# A nanobody against ferredoxin-type protein NapF

The target is ferredoxin-type protein NapF from Roseobacteraceae, possibly a single domain of it: MTQQVSRRGFLRRATLCDDSNAIRPPGAHPDHFLDLCRNCDLCQKACPENVLVLDEGGRPQLSPAQGACTFCGICAEVCPTDALDLARVDDWPWRAEASSACLSQQGVSCRACQDSCDARAISFRLMTGGRALAEIDLDQCVGCGECVASCPVGALQLTKTQQNGREDVA

The starting nanobody, numbered sequentially along its chain, is: QVQLVESGGGLVRTGGSLRLSCAASGSLSSFYRMKWYRQAPGLQREWIATIDNDDNTYYASSVEGRFTGSRENEETVYLYLNNLEPEDTAVYYCEVVDIDTRQHYWGQGTQVTVSS

In silico complex, binder last:
Amino acid sequence: MTQQVSRRGFLRRATLCDDSNAIRPPGAHPDHFLDLCRNCDLCQKACPENVLVLDEGGRPQLSPAQGACTFCGICAEVCPTDALDLARVDDWPWRAEASSACLSQQGVSCRACQDSCDARAISFRLMTGGRALAEIDLDQCVGCGECVASCPVGALQLTKTQQNGREDVA
Amino acid sequence: QVQLVESGGGLVRTGGSLRLSCAASGSLSSFYRMKWYRQAPGLQREWIATIDNDDNTYYASSVEGRFTGSRENEETVYLYLNNLEPEDTAVYYCEVVDIDTRQHYWGQGTQVTVSS
Repeated sequence: MTQQVSRRGFLRRATLCDDSNAIRPPGAHPDHFLDLCRNCDLCQKACPENVLVLDEGGRPQLSPAQGACTFCGICAEVCPTDALDLARVDDWPWRAEASSACLSQQGVSCRACQDSCDARAISFRLMTGGRALAEIDLDQCVGCGECVASCPVGALQLTKTQQNGREDVA
Repeated sequence: QVQLVESGGGLVRTGGSLRLSCAASGSLSSFYRMKWYRQAPGLQREWIATIDNDDNTYYASSVEGRFTGSRENEETVYLYLNNLEPEDTAVYYCEVVDIDTRQHYWGQGTQVTVSS
């Protein structure tokens, strides 16, 4: 019996194709990143914003708490394989999402994420009791992670959406 | 300004071998990388090999063990294609990326045809 998986994860094969929770750098191959990556750290060292970190397997992922991605494409340009490719940089499926940990939902006046968002994708809808709800306009959000880095309580995160960069305009 | 010329393609029988070359004219910075791609009719372009500026080599799984890249002392890179199969039939392209200037250069391609 191979290790094709006694545990069966959520896939019958339990192969390494399921990489859906890792925020791989812009340009990542959607299906075969794990097979194509050679664990070489070139992209991490080349990132001018220093927002890439290596996971336990030596593979790159975005760490939005460290700063925002500018989508410059340098990580894809230095990648020696097809794990990252410049042609896929715009196929970025990650967008900001606010959680109930947000201070404004607790009645504390906070607009740090709105103030930091150059895309102006974050607005606040007033609620009763002095509370406000952060709303992210997914058409304007580019998924850069600036709001994650700016949030004092960790209420912002990047999540994968069905918008993968070609939903509105190709 | 850099120009790339691929050569060495041709018609070969299954199991045969070819040597492709990619020659760059002009001056490249000390930080450049050459990649080989191929494109069969009706298919998307496929990355197959990379030779970086430290002479490390990387291969797609479809060609690993059969294709070997090497760099000469000039601005010339070879790709040795061994044990060719009909599915290796494609136009082979080289790309050079000058990492310092972020300039990308492409050759016009060389045809490889593998007959049964």

All structures and outcomes here are computed predictions, not measurements.

## The CDR loops and the target's Glu77 to Thr81

Round 1 pairs Arg33Met in CDR1 with His104Arg in CDR3, and the design ranks about the same. Arg33 hydrogen-bonds to the backbone of the target's Glu77 and Val78 and rests against Val78. Methionine gives up those bonds but lies against both Val78 and Pro80. Meanwhile, position 104 trades a hydrogen bond to the target's Glu77 and contact with Leu86 for a salt bridge to Asp85. Gains and losses may cancel, and the starting design remains the running best.

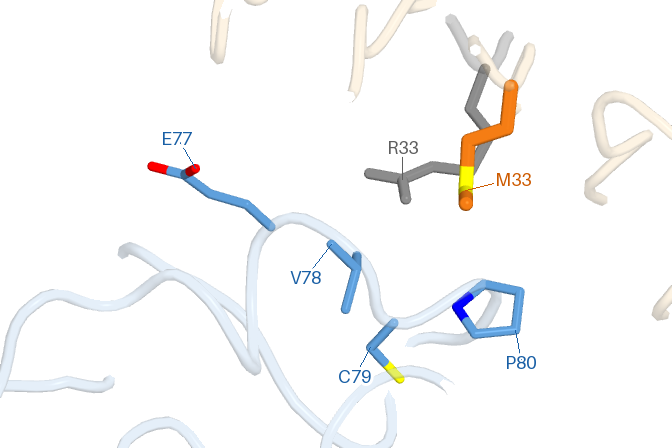
Arg33Met beside the target's Glu77 to Pro80, with the old side chain in gray, the new in orange and target residues in blue. In every panel, a dashed line is a polar contact in that particular model; the discussion ignores those that don't recur across predictions.

Round 2 tries Arg33Asn and Arg102Val, and the modelled interaction gets much weaker. In CDR3, Arg102 forms a salt bridge with the target's Glu77, hydrogen-bonds to the Cys72 backbone and lies along Ile74 and Glu77. Valine cannot supply those polar bonds, and asparagine may be too short to replace Arg33. The variant has no reliable placement on the target, so these explanations are inferences from the old contacts.

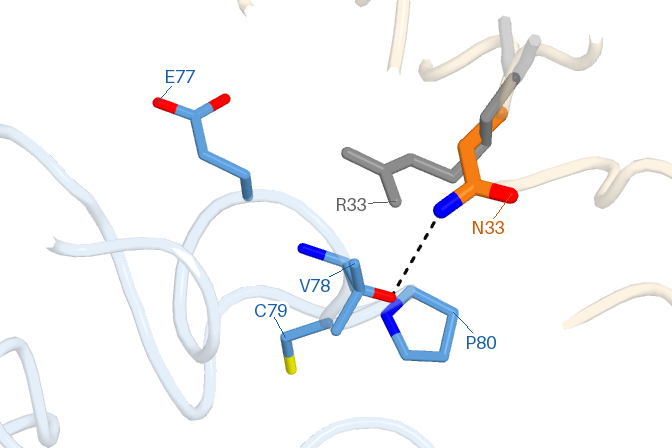
Arg33Asn with the target's Glu77, Val78, Cys79 and Pro80.

In round 3, Tyr58Met in CDR2 and Ile99Met in CDR3 rank worse. Tyr58 covers the target's Arg38, Pro80 and Thr81, whereas methionine misses Thr81, perhaps for lack of a broad ring. Met99 reaches the target's Val78, where Ile99 has no stable contact, but the binder's Arg102 loses its bond to the Cys72 backbone.

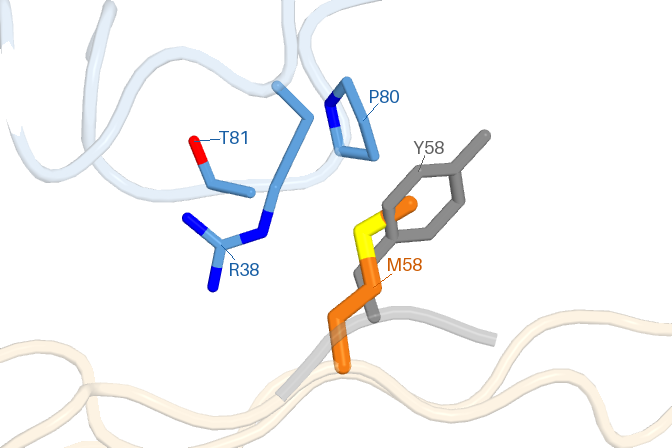
Tyr58Met with the target's Arg38, Pro80 and Thr81.

Round 4 combines Arg33Phe with His104Arg and ranks far worse, with an uncertain binding position. Only residue 33 differs from round 1, so phenylalanine accounts for the drop from that variant. Like methionine, it cannot replace arginine's hydrogen bonds, but its rigid ring may also fit less easily beside the target's Val78.

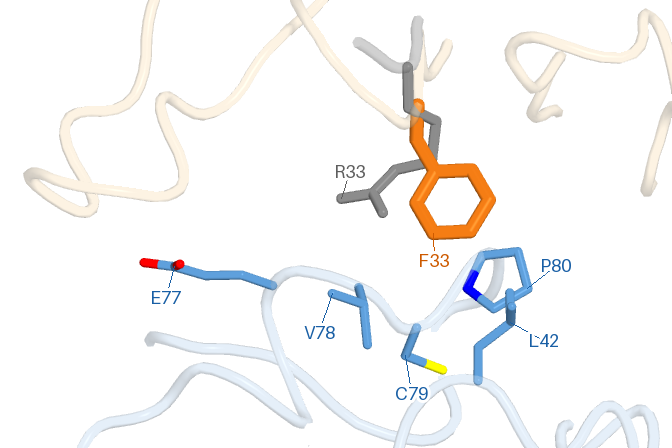
Arg33Phe, overlaid on the earlier design's pose, with the target's Leu42 and Glu77 to Pro80.

With Arg33Asp and Lys35Arg, both in CDR1, round 5 sharply weakens the predicted interaction. No dependable complex emerges. Aspartate puts a negative charge where Arg33 donates hydrogen bonds to the target's backbone, near acidic Glu77. Lys35 bonds to the target's Cys79 backbone, and arginine's larger tip may not suit that geometry.

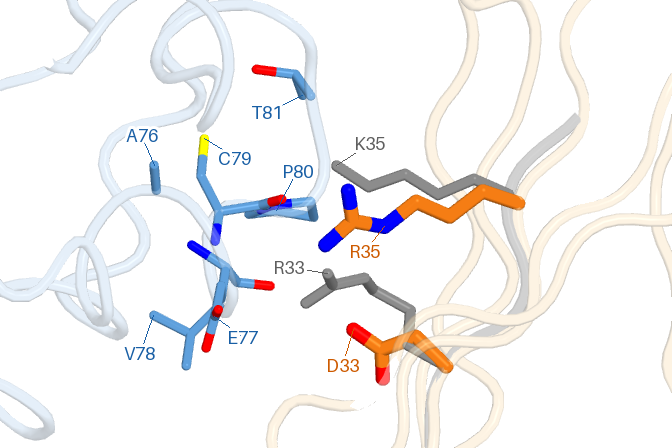
Lys35Arg and Arg33Asp, overlaid on the earlier pose, with the target's Ala76 to Thr81.

## CDR2 and the target's Arg38 and Pro80

Round 6 introduces Tyr59Ala in CDR2 and Arg102Ile in CDR3. The design ranks far worse and cannot be placed with confidence. Tyr59 bonds to the target's Arg38 through its own backbone, which alanine could also do in principle. Isoleucine, however, cannot make Arg102's salt bridge to the target's Glu77, making it the likelier cause.

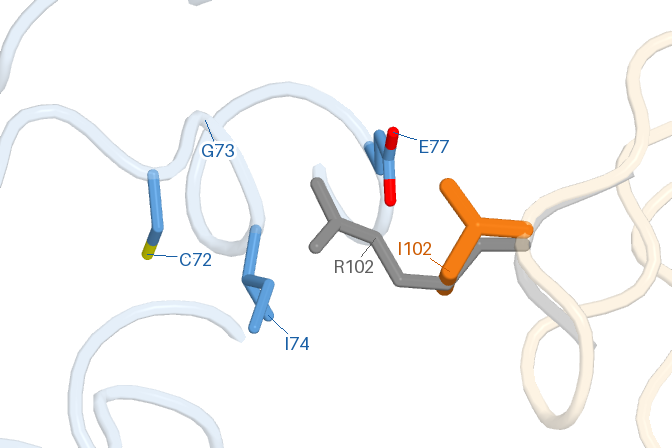
Arg102Ile, overlaid on the earlier pose, with the target's Cys72, Gly73, Ile74 and Glu77.

The swaps in round 7 are Tyr58Ser and Tyr59Trp, and the modelled interaction is again much weaker. The pose is unresolved, but serine is probably too small to cover the target's Arg38, Pro80 and Thr81 as Tyr58 does. Tryptophan's added bulk might also shift the binder backbone that bonds to Arg38.

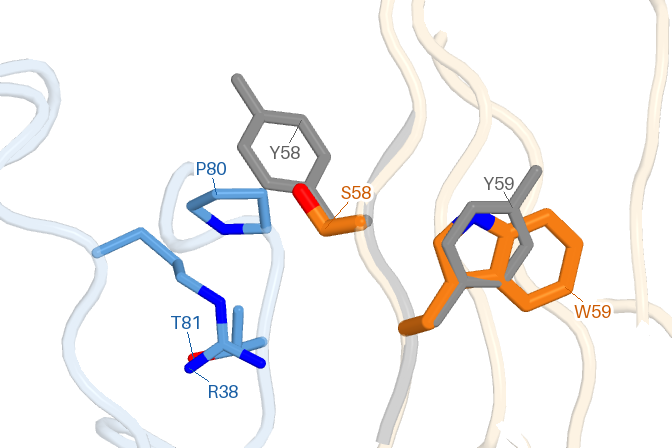
Tyr58Ser and Tyr59Trp, overlaid on the earlier pose, with the target's Arg38, Pro80 and Thr81.

Round 8 changes the same positions with Tyr58Asn and Tyr59Arg, ranking far worse and yielding no trustworthy pose. Asparagine offers little surface to lay against the target's Pro80, and Arg59 could bring a positive charge near the target's Arg38.

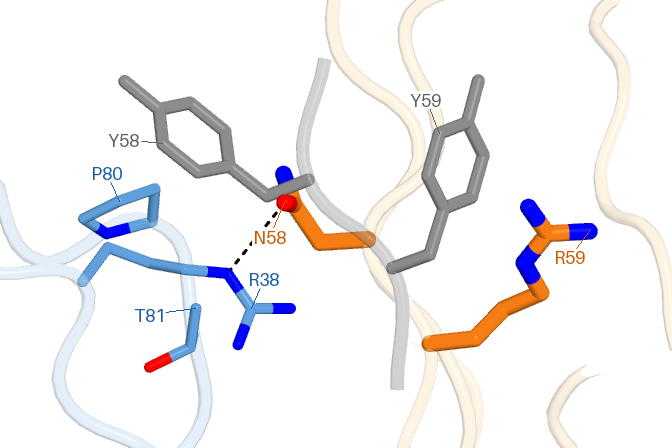
Tyr58Asn and Tyr59Arg with the target's Arg38, Pro80 and Thr81.

Arg33Tyr and Thr50Tyr, in round 9, greatly weaken the predicted interaction and leave the binder's placement in doubt. Thr50 in CDR2 sits against the target's Pro80 and hydrogen-bonds to its backbone. Tyrosine also carries a hydroxyl, but much farther out, and two new rings may crowd this stretch of the target.

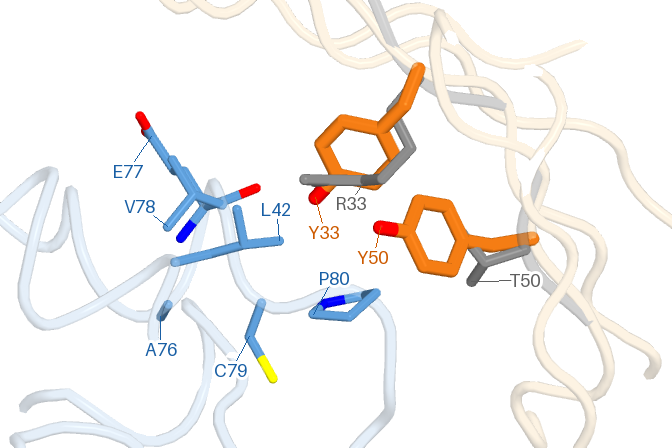
Arg33Tyr and Thr50Tyr, overlaid on the earlier pose, with the target's Leu42 and Ala76 to Pro80.

## CDR3, its neighbours and the target's Glu77

Round 10 tests Arg33Thr with Arg102Ser and ranks far worse, without a settled pose. Both new side chains can hydrogen-bond, but they are short and uncharged. They probably cannot reach the target's backbone at Cys72, Glu77 and Val78 as the arginines do, and the salt bridge to Glu77 is no longer possible.

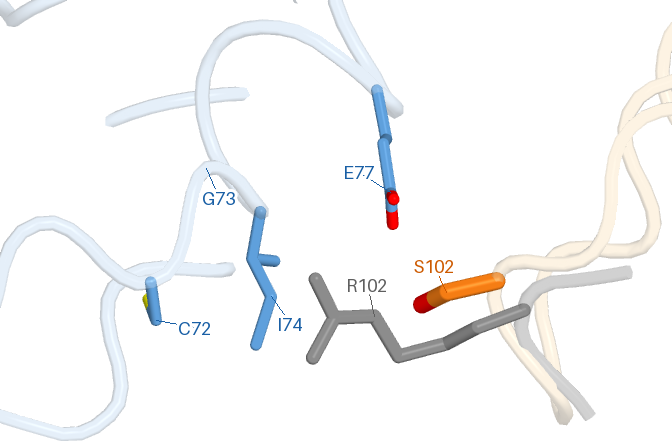
Arg102Ser, overlaid on the earlier pose, with the target's Cys72, Gly73, Ile74 and Glu77.

Round 11 makes Val97Ile and Thr101Ile in CDR3, and the modelled interaction gets stronger. Neither original residue has a consistent contact with the target. Ile97 only grazes the target's Glu77, and Ile101 still makes no lasting contact, so their contacts hardly explain the gain. The extra hydrophobic bulk may help shape the loop. Both swaps carry forward into the new running best.

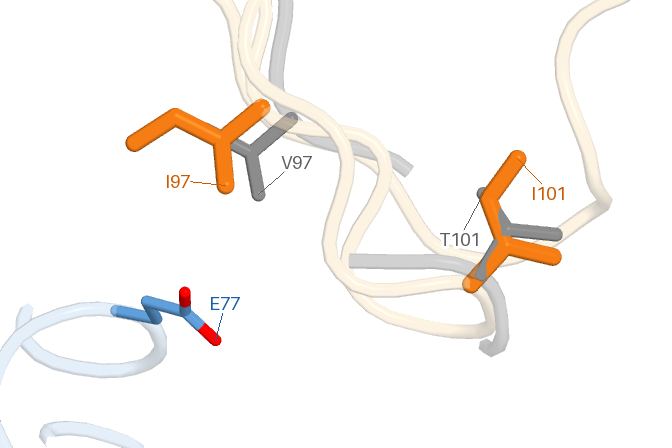
Val97Ile and Thr101Ile with the target's Glu77.

In round 12, Thr50Ile and Tyr58Phe rank far worse than this running best, and no convincing complex is predicted. Each swap removes a hydroxyl. Isoleucine cannot reproduce Thr50's side-chain hydrogen bond to the target's Pro80 backbone, while phenylalanine keeps the ring that Tyr58 uses for packing. That points to position 50, though the pairing leaves it unproven.

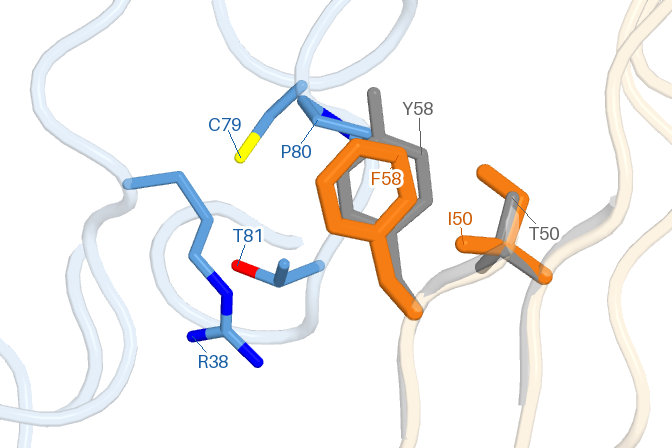
Tyr58Phe and Thr50Ile, overlaid on the earlier pose, with the target's Arg38, Cys79, Pro80 and Thr81.

Round 13, with Tyr59Glu and Ile99Val, leaves the predicted interaction essentially unchanged. Glu59 keeps the backbone bond to the target's Arg38, suggesting that this bond does not need tyrosine. Ile99 rests on the target's Val78 in the running best, and the smaller valine only brushes Glu77 and Val78, while the binder's Arg102 gains packing against Glu77. Neither swap is kept.

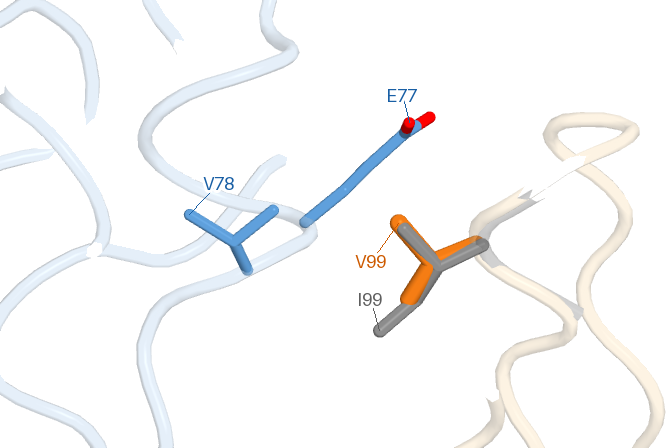
Ile99Val with the target's Glu77 and Val78.

For round 14, Tyr58Leu joins Arg102Lys, and the design ranks far worse, with no credible pose. Lysine keeps the positive charge but lacks arginine's broad guanidinium group, which may be needed to engage the target's Glu77 and Cys72 together. Leucine also removes the flat ring over the target's Pro80, so either swap could be responsible.

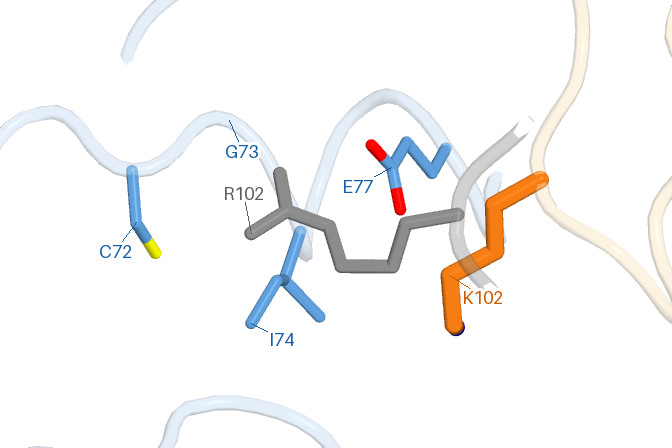
Arg102Lys with the target's Cys72, Gly73, Ile74 and Glu77.

## The loops around the target's Val78

Round 15 brings Arg33His in CDR1 and Asp54Glu in CDR2, and the design ranks better. In the running best, Arg33 bonds to the target's Val78 backbone and lies against Val78 and Pro80. Histidine preserves all of this, and the binder's Phe31 now meets Val78 too. A compact ring that can donate a hydrogen bond may leave room for that neighbour. Position 54 has no stable target contact before or after, but its share cannot be separated out. Both swaps join the running best.

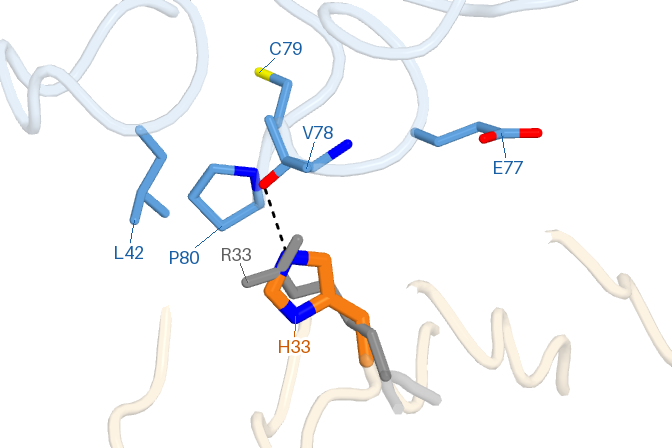
Arg33His with the target's Leu42 and Glu77 to Pro80.

With Ile99Leu and Arg102Val in round 16, the modelled interaction becomes much weaker. Val102 touches the target's Glu77, but the salt bridge, the Cys72 backbone bond and the Ile74 contact are gone. Ile99 now spans the target's Glu77 and Val78, whereas leucine reaches only Val78, and the binder's Phe31 loses Val78. Nonpolar contact seems a poor substitute for arginine's bonds.

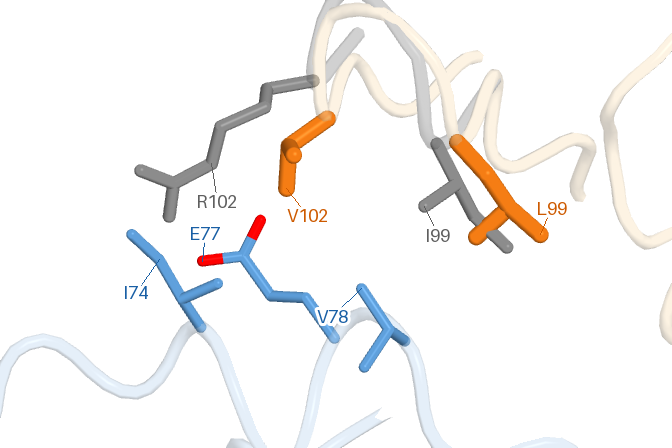
Arg102Val and Ile99Leu, with the old binder overlaid on the new pose, beside the target's Ile74, Glu77 and Val78.

Round 17 pairs Phe31Met with Arg102His and ranks worse. Met31 does not hold phenylalanine's contact with the target's Val78. His102 lies against the target's Ile74 and Glu77 and hydrogen-bonds to Glu77, but lacks the salt bridge and the Cys72 bond. Nearby, the binder's Ile97 gains packing on Glu77 as His104 loses it. Histidine appears to replace only part of what arginine does here.

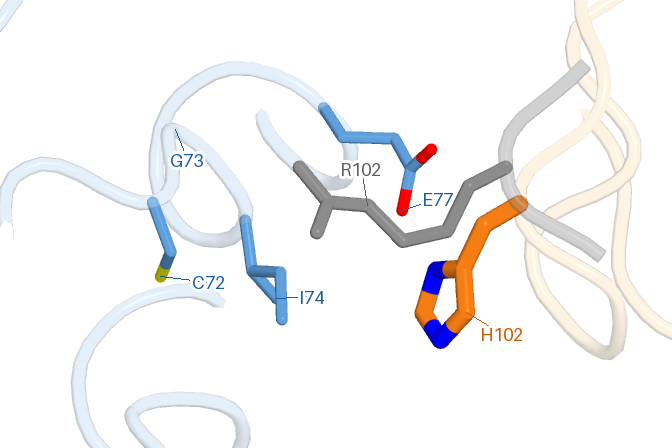
Arg102His with the target's Cys72, Gly73, Ile74 and Glu77.

## What the predictions favor against NapF

The overall best is the round 15 design, carrying Arg33His, Asp54Glu, Val97Ile and Thr101Ile. It ranks far better than the start, and its interface is predicted with confidence. Its sequence is: QVQLVESGGGLVRTGGSLRLSCAASGSLSSFYHMKWYRQAPGLQREWIATIDNEDNTYYASSVEGRFTGSRENEETVYLYLNNLEPEDTAVYYCEVIDIDIRQHYWGQGTQVTVSS

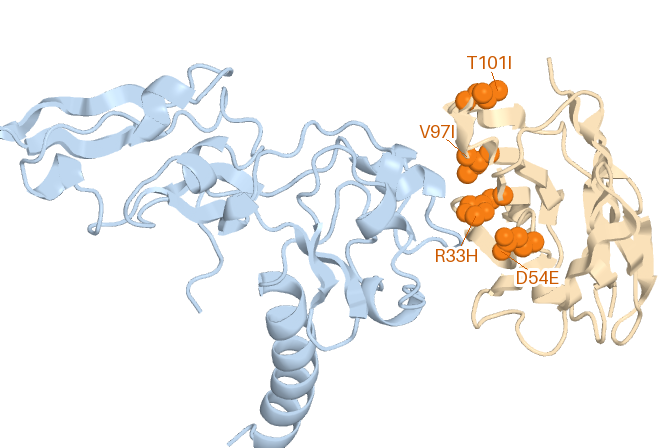
The final complex, with the target in pale blue, the binder in pale orange and side chains that differ from the start as orange spheres.

The predictions favor hydrogen bonds to the target's backbone, surrounded by close packing. The binder's His33, Lys35 and Thr50 bond to the backbone of Val78, Cys79 and Pro80, respectively. Position 33 does best with a compact donor ring, though long, flexible arginine or methionine also fits. The binder's Phe31 and Ile99 add hydrophobic cover over Val78.

On one side, the models favor arginine at binder position 102, linking the target's Glu77, Cys72 and Ile74, with His104 also bonding to Glu77. On the other, they favor Tyr58 across the target's Arg38, Pro80 and Thr81, supported by the backbone bond from position 59. Framework Trp47, never varied, covers the target's Leu36, Thr81 and Asp82. Isoleucines at binder positions 97 and 101 are favored as a pair despite little direct contact.

The predictions argue against replacing the binder's Thr50, Tyr58 or Arg102, even conservatively, and against short polar side chains or the larger aromatic rings at position 33. Because swaps come in pairs, most of these preferences remain inferences about individual residues.